The target was 4-carboxymuconolactone decarboxylase from Pseudomonadota.

Target sequence: MSNAKESKKKPGKAKTAKASTGAEAGKARRTEVMGEAFVERAMGSMDGFTRPLQEWLNEHAWGSTWLRDGLDLKTRSLCTCSMLAALGRSTELKGHVRGAINNGASVIEIREVLLHSAIYAGAPAASEAFRAAKEVLAELGVEMPE

Starting binder sequence: MSKRPTILMRSAVENGYKITAILDLESKVVFVFYRDKNNKNLKTVEIEDPDFSEEKFERLYREYLREWRREVRR

This is the structural model for those sequences.
């Protein structure tokens, strides 16, 4: 007599059997990195003009490299801060400085990343990045180095 | 015009390890991320339930948290 019911048993419906869509997993990763409030603002302020961008970001940014395990989240956040500093994207940088803190980056690590970016992006971009980062760190109540 | 949350997150840290559970009420999917002491992903669990609610999510999270704590305290 073969045992027939073991394959029907659900040792747990919660399995990693299938990857969800990139958008669903990306939105979850976005929330893990940036926080609930950030995602609620991004998705809550959408309209017909901006919705495709937010969906694209969830799928093709957060659902792509941010899902890869080759860098820990702290390191990936610090890389992101450096790139945004170099691009002069202060608004986005503020969000990702907050994300870096969420992922365990120190104020010193953030400082060093932004300073290093100045070598390649130039002093004006770095100055703007420091101003933006300092604003966020103050909002978070983080102790500034001497 | 207040809006009810459409995404919920719960997390805990124990012995340097981290668990994070996220419910997306629009897709009715929960993701659970497990992270080691270096914030590296150890595993990801995905759970679908068309009946997910905040209440079901809280119960699911408490169950996962209990199991996880048992493991990281060993």
């Amino acid at each position: 007599m073969s045992n027939a019911k073991e394959s029907k048993k659900k040792p747990g419906k919660a399995k990693t059997a299938k990857a969800s869509t990139g958008a669903e997993a990306g939105k979850a990763r976005r929330t893990e990195v940036m926080g609930e409030a950030f995602v609620e603002r991004a998705m809550g302020s959408m309209d017909g003009f901006t919705r495709p961008l937010q969906e694209w970001l969830n799928e093709h940014a957060w659902g792509s490299t941010w899902l890869r395990d080759g860098l820990d989240l702290k390191t990936r956040s610090l890389c992101t801060c450096s790139m945004l500093a170099a691009l002069g994207r202060s608004t986005e940088l503020k969000g990702h400085v907050r994300g870096a803190i969420n992922n365990g980056a120190s104020v010193i690590e953030i400082r060093e990343v932004l300073l290093h970016s100045a070598i390649y992006a130039g002093a004006p971009a770095a100055s703007e990045a420091f101003r933006a980062a300092k604003e966020v760190l103050a909002e978070l109540g983080v102790e500034m180095p001497e | 015009m207040s809006k009810r949350p459409t995404i919920l997150m719960r997390s805990a840290v124990e012995n340097g390890y981290k668990i994070t559970a996220i419910l997306d009420l629009e897709s009715k999917v929960v993701f659970v991320f497990y992270r080691d002491k270096n914030n590296k992903n150890l595993k990801t669990v995905e759970i679908e339930d068309p009946d997910f609610s905040e209440e079901k999510f809280e119960r699911l999270y408490r169950e996962y948290l209990r199991e996880w704590r048992r493991e990281v305290r060993r």

All structures and effects on binding described here were computed predictions, plausible estimates rather than measurements.

The first step, p.Asn41Gln, lengthened a binder loop residue that rested against target Asp69. The variant scored level with the starting design, which remained the running best. In a shifted pose, Gln41 hydrogen-bonded to target Arg29 and binder Glu46 gained a hydrogen bond to target Ser20, with no evident net benefit.

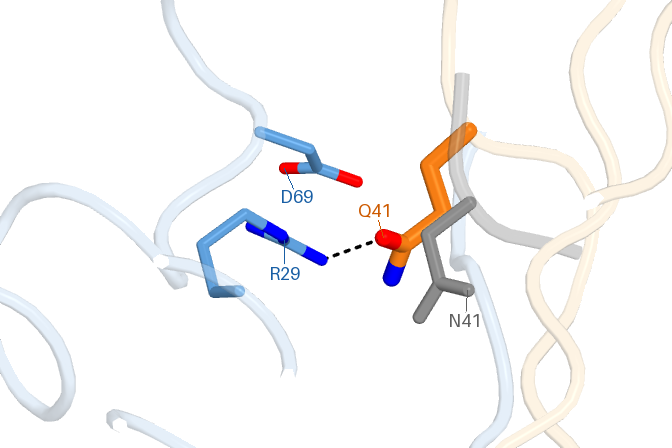
The p.Asn41Gln substitution near target Arg29 and Asp69, with the old side chain in gray, the new one in orange and target residues in blue. Here and below, any dashes link polar atoms that lie close in one sampled model; some don't hold up in repeat predictions, and the text doesn't count them.

Step 2 combined p.Pro5Asp, p.Ser27Asp and p.Arg35Ala. In binder loops, Pro5 grazed target Glu40 and Ser27 lay against target Glu24. Arg35, on the third strand, formed a salt bridge with target Glu32 and touched Leu73, although it sat near the like-charged Arg29. This variant scored far below the running best. The pose moved, Ala35 held no steady contact, and each new aspartate faced a target glutamate. Charge repulsion and the lost bridge were both plausible causes.

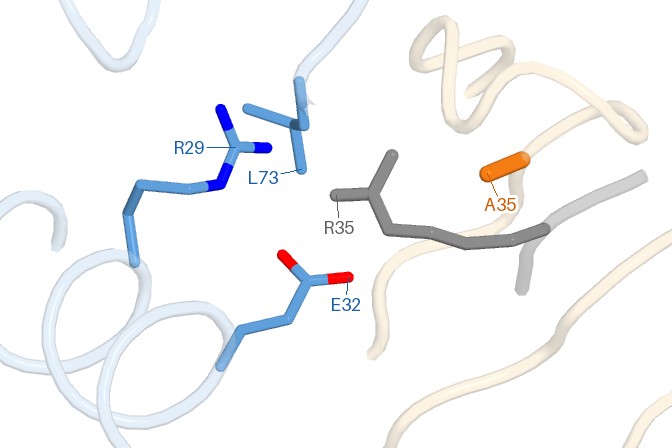
The p.Arg35Ala substitution with target Arg29, Glu32 and Leu73.

Step 3 introduced p.Ile7His, p.Phe33His and p.Lys40Tyr. On the binder's first strand, Ile7 packed against target Lys27, Thr31, Val39 and Glu40, and its backbone hydrogen-bonded to Glu40. Binder Phe33, on the third strand, covered target Ala28, Arg29 and Glu32, while loop residue Lys40 only brushed target Asp69 and Asp72. The result fell far below the running best, and no reliable pose emerged. Polar histidines may have been poor replacements for hydrophobic packing residues, but no single substitution could be blamed.

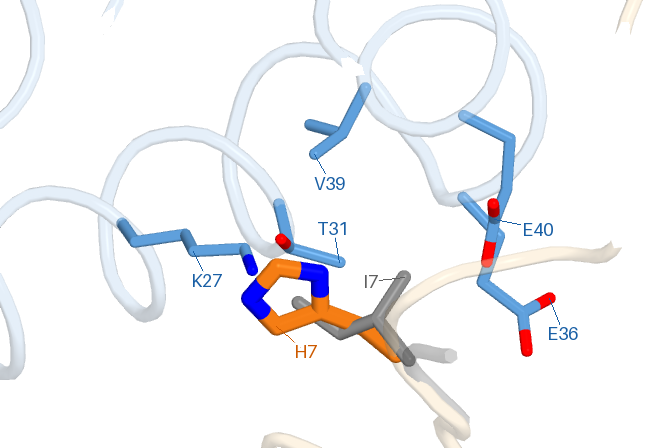
The p.Ile7His substitution, laid onto the earlier pose, with target Lys27, Thr31, Glu36, Val39 and Glu40.

In step 4, p.Ile22Val, p.Ser27Ala and p.Phe33Val each shortened a binder side chain. Ile22, on the second strand, had contacted target Ala28, Thr31 and Glu32, Ser27 had touched target Glu24, and Phe33 had lain over target Ala28, Arg29 and Glu32. The combination scored far below the running best and could not be placed with confidence. The smaller residues possibly left too little surface against the target helix.

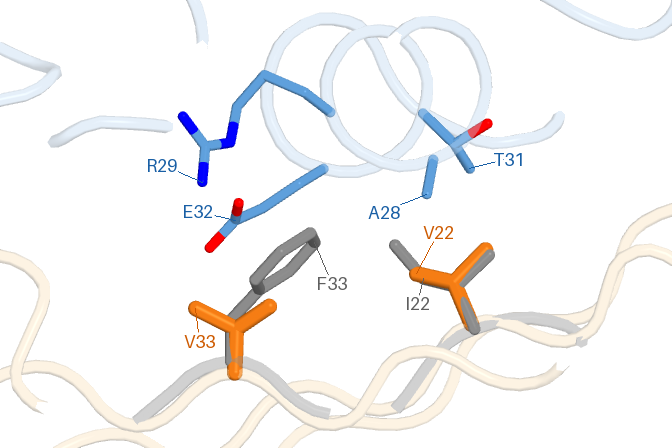
The p.Phe33Val and p.Ile22Val substitutions, laid onto the earlier pose, with target Ala28, Arg29, Thr31 and Glu32.

Step 5 made p.Leu8Lys, p.Ile22Gln and p.Arg35Glu. Binder Leu8, on the first strand, was marginally in contact with target Glu36, whereas Ile22 packed around target Thr31 and Arg35 paired with target Glu32. Again the design scored far below the running best, with an uncertain pose. A polar residue at a packing position and an acid facing target Glu32 could each have contributed.

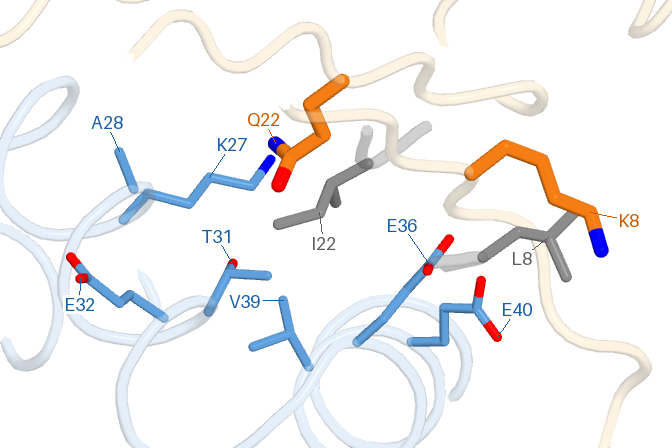
The p.Ile22Gln and p.Leu8Lys substitutions with target residues including Ala28, Thr31, Glu32 and Glu36.

Step 6, p.Asn38Asp, added a charge at a binder loop position that scarcely reached target Asp72. It scored about even with the running best and was not retained. Asp38 remained peripheral, which probably explained the tolerance, although the pose shifted and binder Asn39 lost its hydrogen bond to the backbone of target Asn103.

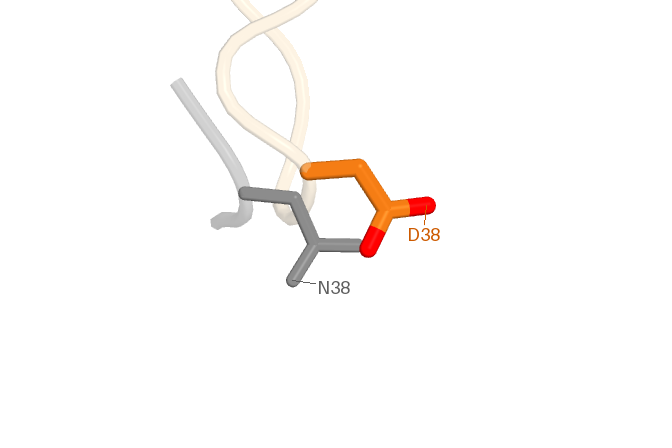
The p.Asn38Asp substitution, with no target residue close enough to be drawn.

Step 7 returned to the binder asparagine beside target Asp69 with p.Asn41Glu. This variant scored above the starting design and became the running best. Glu41 formed a salt bridge with target Arg29, and binder Arg10 gained one with target Glu36. Since the similarly sized glutamine had reached Arg29 without benefit, the negative charge was the likely advantage.

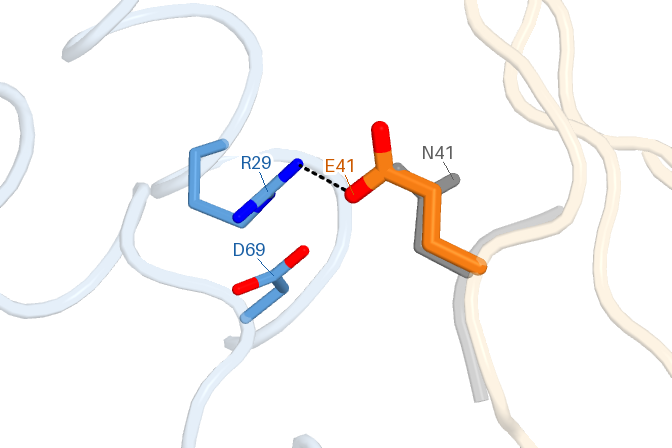
The p.Asn41Glu substitution with target Arg29 and Asp69.

In step 8, p.Phe33Leu replaced the binder ring that now lay on target Ala28 and Glu32. The change left the design far below the running best. Leu33 kept Glu32 but lost Ala28, and in the altered pose binder Met9 touched target Gly35. Hydrophobicity alone seemed insufficient: alanine leaves a shallow spot on a helix, which a broad, flat ring may cover better.

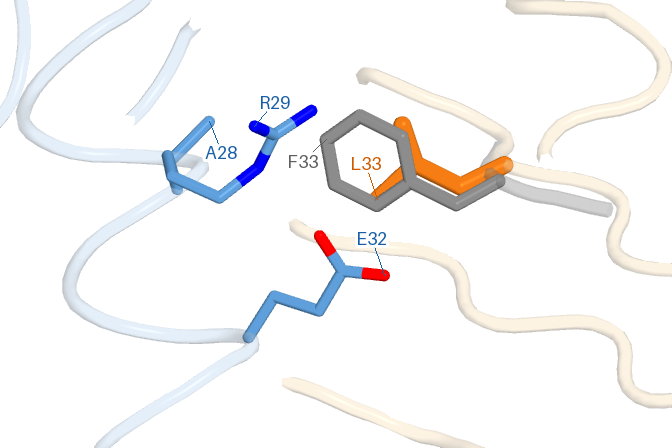
The p.Phe33Leu substitution with target Ala28, Arg29 and Glu32.

Step 9 brought together p.Pro5Asn, p.Leu8Arg and p.Phe31Glu. Binder Pro5 and Leu8 had only glancing contacts with target Glu40 and Glu36, respectively, while Phe31, on the third strand, packed against target Glu24, Ala25 and Ala28. The variant scored far below the running best and yielded no dependable pose. An acid facing alanines and a glutamate was the most obvious suspect, though it was not tested alone.

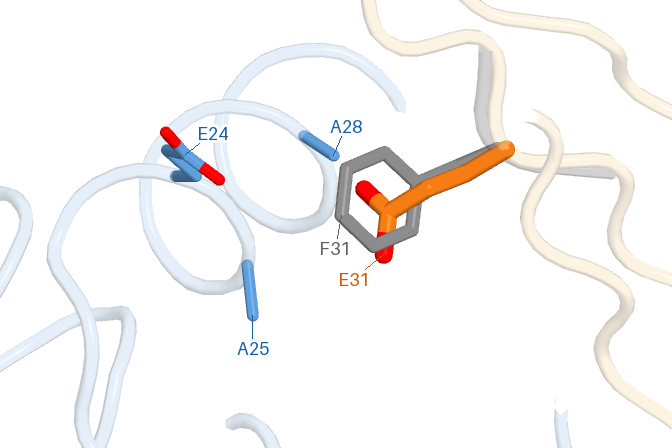
The p.Phe31Glu substitution, laid onto the earlier pose, with target Glu24, Ala25 and Ala28.

Step 10 comprised p.Ile22Val, p.Phe31Trp and p.Glu41Asp. Binder Ile22 had touched target Ala28, Thr31 and Glu32, Phe31 had covered target Glu24, Ala25 and Ala28, and Glu41 had paired with target Arg29. Together the substitutions scored below the running best. Trp31 and Asp41 kept their predecessors' partners, but Val22 lost target Glu32, which binder Thr20 picked up. The pose shifted, breaking the bridge from binder Arg10 to target Glu36, while binder Ile7 reached Glu36 and binder Lys18 bonded to the backbone of target Asn102. These mixed changes did not identify a cause.

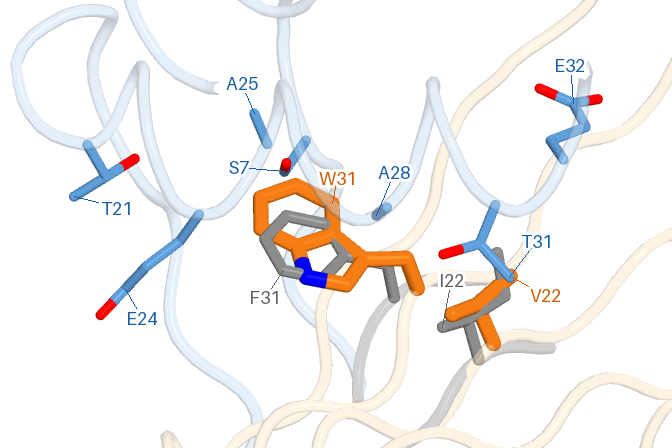
The p.Phe31Trp and p.Ile22Val substitutions with target residues including Glu24, Ala25, Ala28, Thr31 and Glu32.

Step 11 applied p.Phe33Val alone, removing the binder ring over target Ala28 and Glu32. It scored far below the running best, and the complex could not be modelled with confidence. Together with the leucine result, this suggested a need for a large aromatic side chain, and the substitution may have been enough to account for step 4.

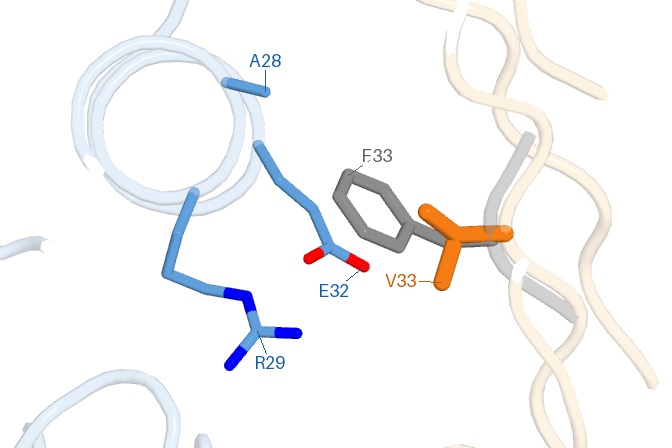
The p.Phe33Val substitution, laid onto the earlier pose, with target Ala28, Arg29 and Glu32.

Step 12, p.Ile7Lys, altered the binder residue nestled among target Lys27, Thr31, Val39 and Glu40. The outcome was far below the running best, with no trustworthy pose. Despite the nearby glutamate, the site apparently called for nonpolar packing, and a lysine would also have brought positive charge close to target Lys27.

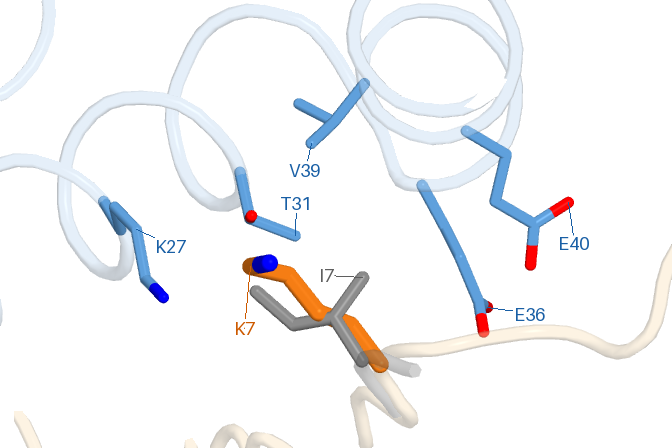
The p.Ile7Lys substitution with target Lys27, Thr31, Glu36, Val39 and Glu40.

Step 13 joined p.Asp24Glu, p.Glu26Asn and p.Phe31Trp. Binder Asp24, on the second strand, and Glu26, in the following loop, both formed salt bridges with target Lys27, while Phe31 rested on target Glu24, Ala25 and Ala28. This set scored far below the running best. Binder Glu24 and Trp31 preserved the earlier contacts, but Asn26 had no lasting partner. Binder Thr6 gained a hydrogen bond to target Lys27, whereas binder Met9 and Arg10 lost their polar links to target Glu36. The missing charge or the bulkier ring, shared with step 10, may have been responsible.

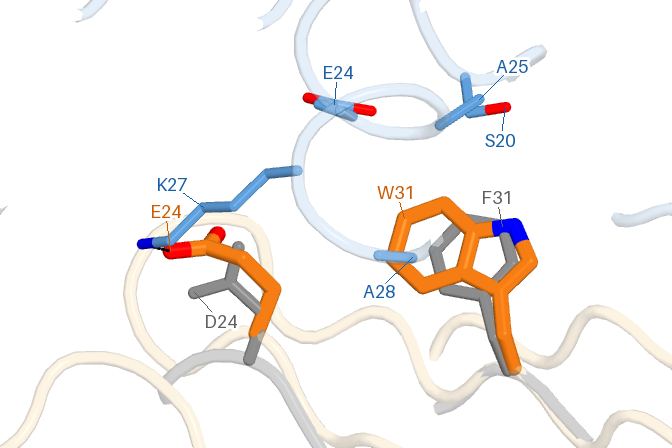
The p.Phe31Trp and p.Asp24Glu substitutions with target Ser20, Glu24, Ala25, Lys27 and Ala28.

Step 14 consisted of p.Arg4Glu, p.Ile22Val and p.Asn39Gly. Binder loop residue Arg4 had no steady contact, Ile22 packed on target Ala28, Thr31 and Glu32, and Asn39, also in a loop, hydrogen-bonded to the backbone of target Asn103. The variant scored above the running best and replaced it. Glu4 likewise found no partner, Val22 ceded target Glu32 to binder Thr20, and Gly39 lightly touched target Asp72 and Leu73. Binder Met9 and Arg10 lost contacts with target Glu36. The contacts did not explain the gain, but valine was evidently acceptable at position 22 in this background.

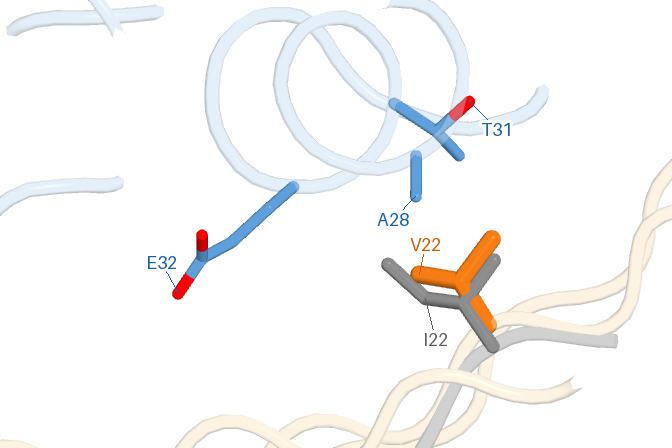
The p.Ile22Val substitution with target Ala28, Thr31 and Glu32.

In step 15, p.Val29Ile enlarged a residue on the binder's third strand that only skimmed target Glu24. It scored above the running best and was carried forward. In a shifted pose, Ile29 packed against target loop residues Ala19 and Ser20. Binder Phe31 traded target Glu24 for Ser20, and binder Glu46 contacted target Lys18 and bonded to the backbone of Ala19. Binder Glu46 and Glu48 also ceased to lie close to target Glu24. Added packing and reduced repulsion probably both helped.

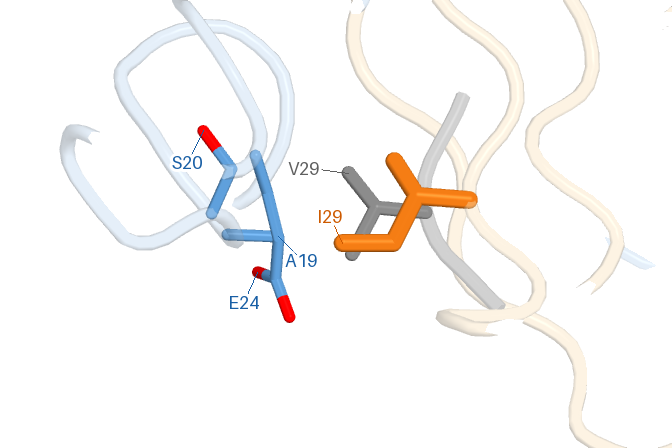
The p.Val29Ile substitution with target Ala19, Ser20 and Glu24.

Step 16, p.Ile47Val, trimmed a residue on the binder's fourth strand that by then had no persistent target contact. The design scored on a par with the running best, which was kept. Val47 was equally uninvolved, as suited a position that seemed to matter little, although binder Phe31 regained contact with target Glu24.

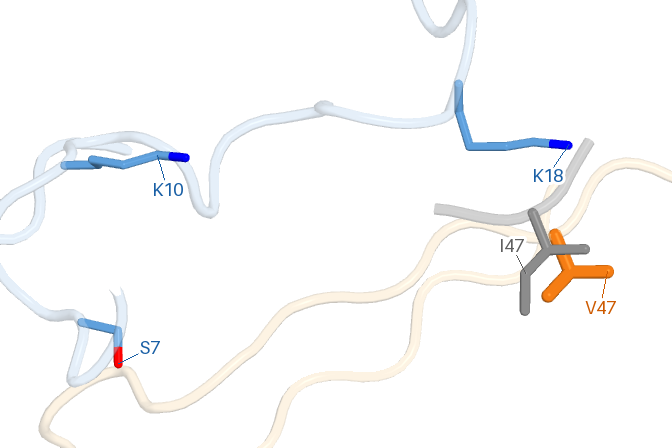
The p.Ile47Val substitution with target Ser7, Lys10 and Lys18.

Step 17 made p.Ile7Leu at the binder position packed against target Lys27, Thr31, Val39 and Glu40. The variant scored about the same as the running best and was not adopted. Leu7 lost Thr31 but kept the other contacts, including the backbone hydrogen bond. As the pose moved, binder Met9 and Ile47 reached target Glu36 and Ala14, respectively, and binder Val22 left target Ala28. Nonpolar character seemed to matter more here than exact branching.

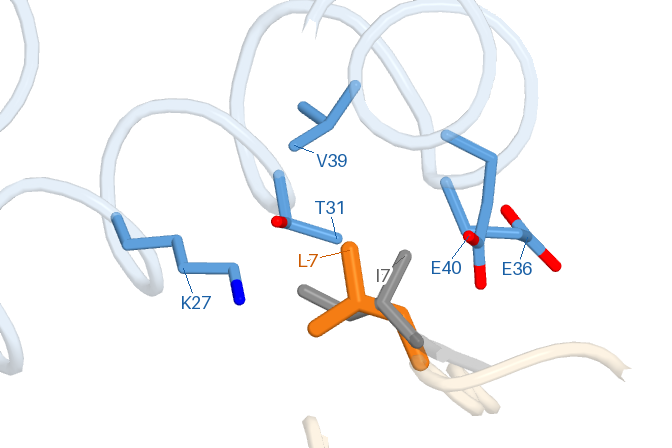
The p.Ile7Leu substitution with target Lys27, Thr31, Glu36, Val39 and Glu40.

Step 18, p.Gly39Thr, changed a binder loop residue whose backbone had come to hydrogen-bond with that of target Leu73. It scored below the running best. Thr39 made no stable contact, and the pose shifted. Binder Met9 gained contacts with target Glu32 and Glu36, but binder Lys18, Ser27 and Ile29 lost theirs with target Asn102, Glu24 and Ser20, respectively. Glycine may have permitted a close approach or backbone shape that the branched threonine hindered.

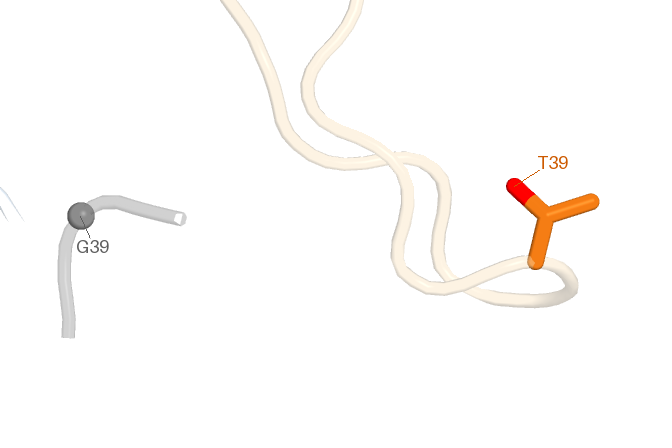
The p.Gly39Thr substitution, with the old binder laid onto the new pose and no target residue close enough to be drawn.

Step 19, p.Glu48Arg, reversed the charge of a residue on the binder's fourth strand that lay at the edge of target Ala19. It scored level with the running best and was not kept. Arg48 formed a salt bridge with target Glu24, which binder Ile29 and Phe31 also contacted in the shifted pose. However, binder Glu46 lost its contacts with target Lys18 and the Ala19 backbone, so gains and losses may have cancelled.

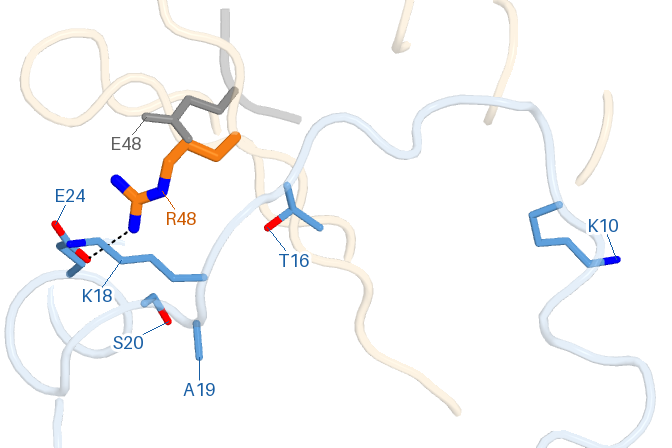
The p.Glu48Arg substitution with target residues including Lys18, Ala19, Ser20 and Glu24.

The best design overall was that of step 15, carrying p.Arg4Glu, p.Ile22Val, p.Val29Ile, p.Asn39Gly and p.Asn41Glu. It scored far above the starting design, and its interface was predicted with confidence.

Final binder sequence: MSKEPTILMRSAVENGYKITAVLDLESKIVFVFYRDKNGKELKTVEIEDPDFSEEKFERLYREYLREWRREVRR

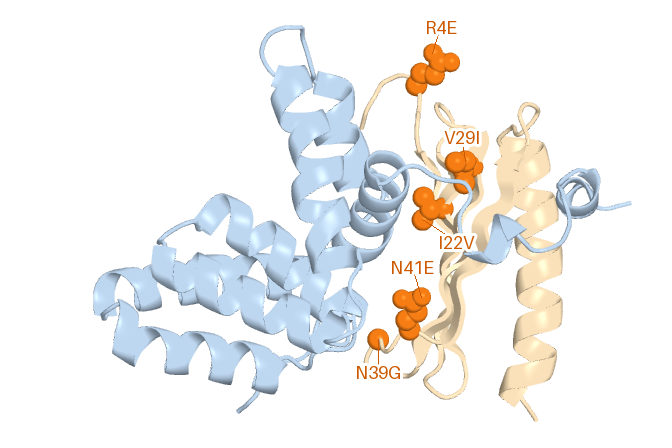
The final complex, with the target in pale blue, the binder in pale orange and side chains that differ from the start as orange spheres.

Overall, the predictions favored nonpolar strand residues laid along the target helix around Ala25, Ala28 and Thr31. On the binder, that meant phenylalanine at 33, isoleucine or leucine at 7, and isoleucine at 29 to reach target Ala19 and Ser20. The best design also retained Phe31 and a small aliphatic residue at 22, although neither position was varied alone.

Polar contacts surrounded this core. Binder Asp24 and Glu26 paired with target Lys27, binder Arg35 paired with target Glu32, and binder Thr6 and Glu46 hydrogen-bonded to target Glu40 and Ser20, respectively. Glycine was preferred to threonine at binder position 39, where the loop met the backbone of target Leu73 and Lys74. Glutamate was favored at binder position 41, although its bridge to target Arg29 was not among the final design's steady contacts.

The predictions argued most clearly against a smaller aliphatic residue at binder position 33 and a lysine at 7. Less firmly, because the evidence came from combined substitutions, they disfavored polar residues at 22, glutamate or tryptophan at 31, removal of the charges at 26 and 35, and new acids facing the target's glutamates.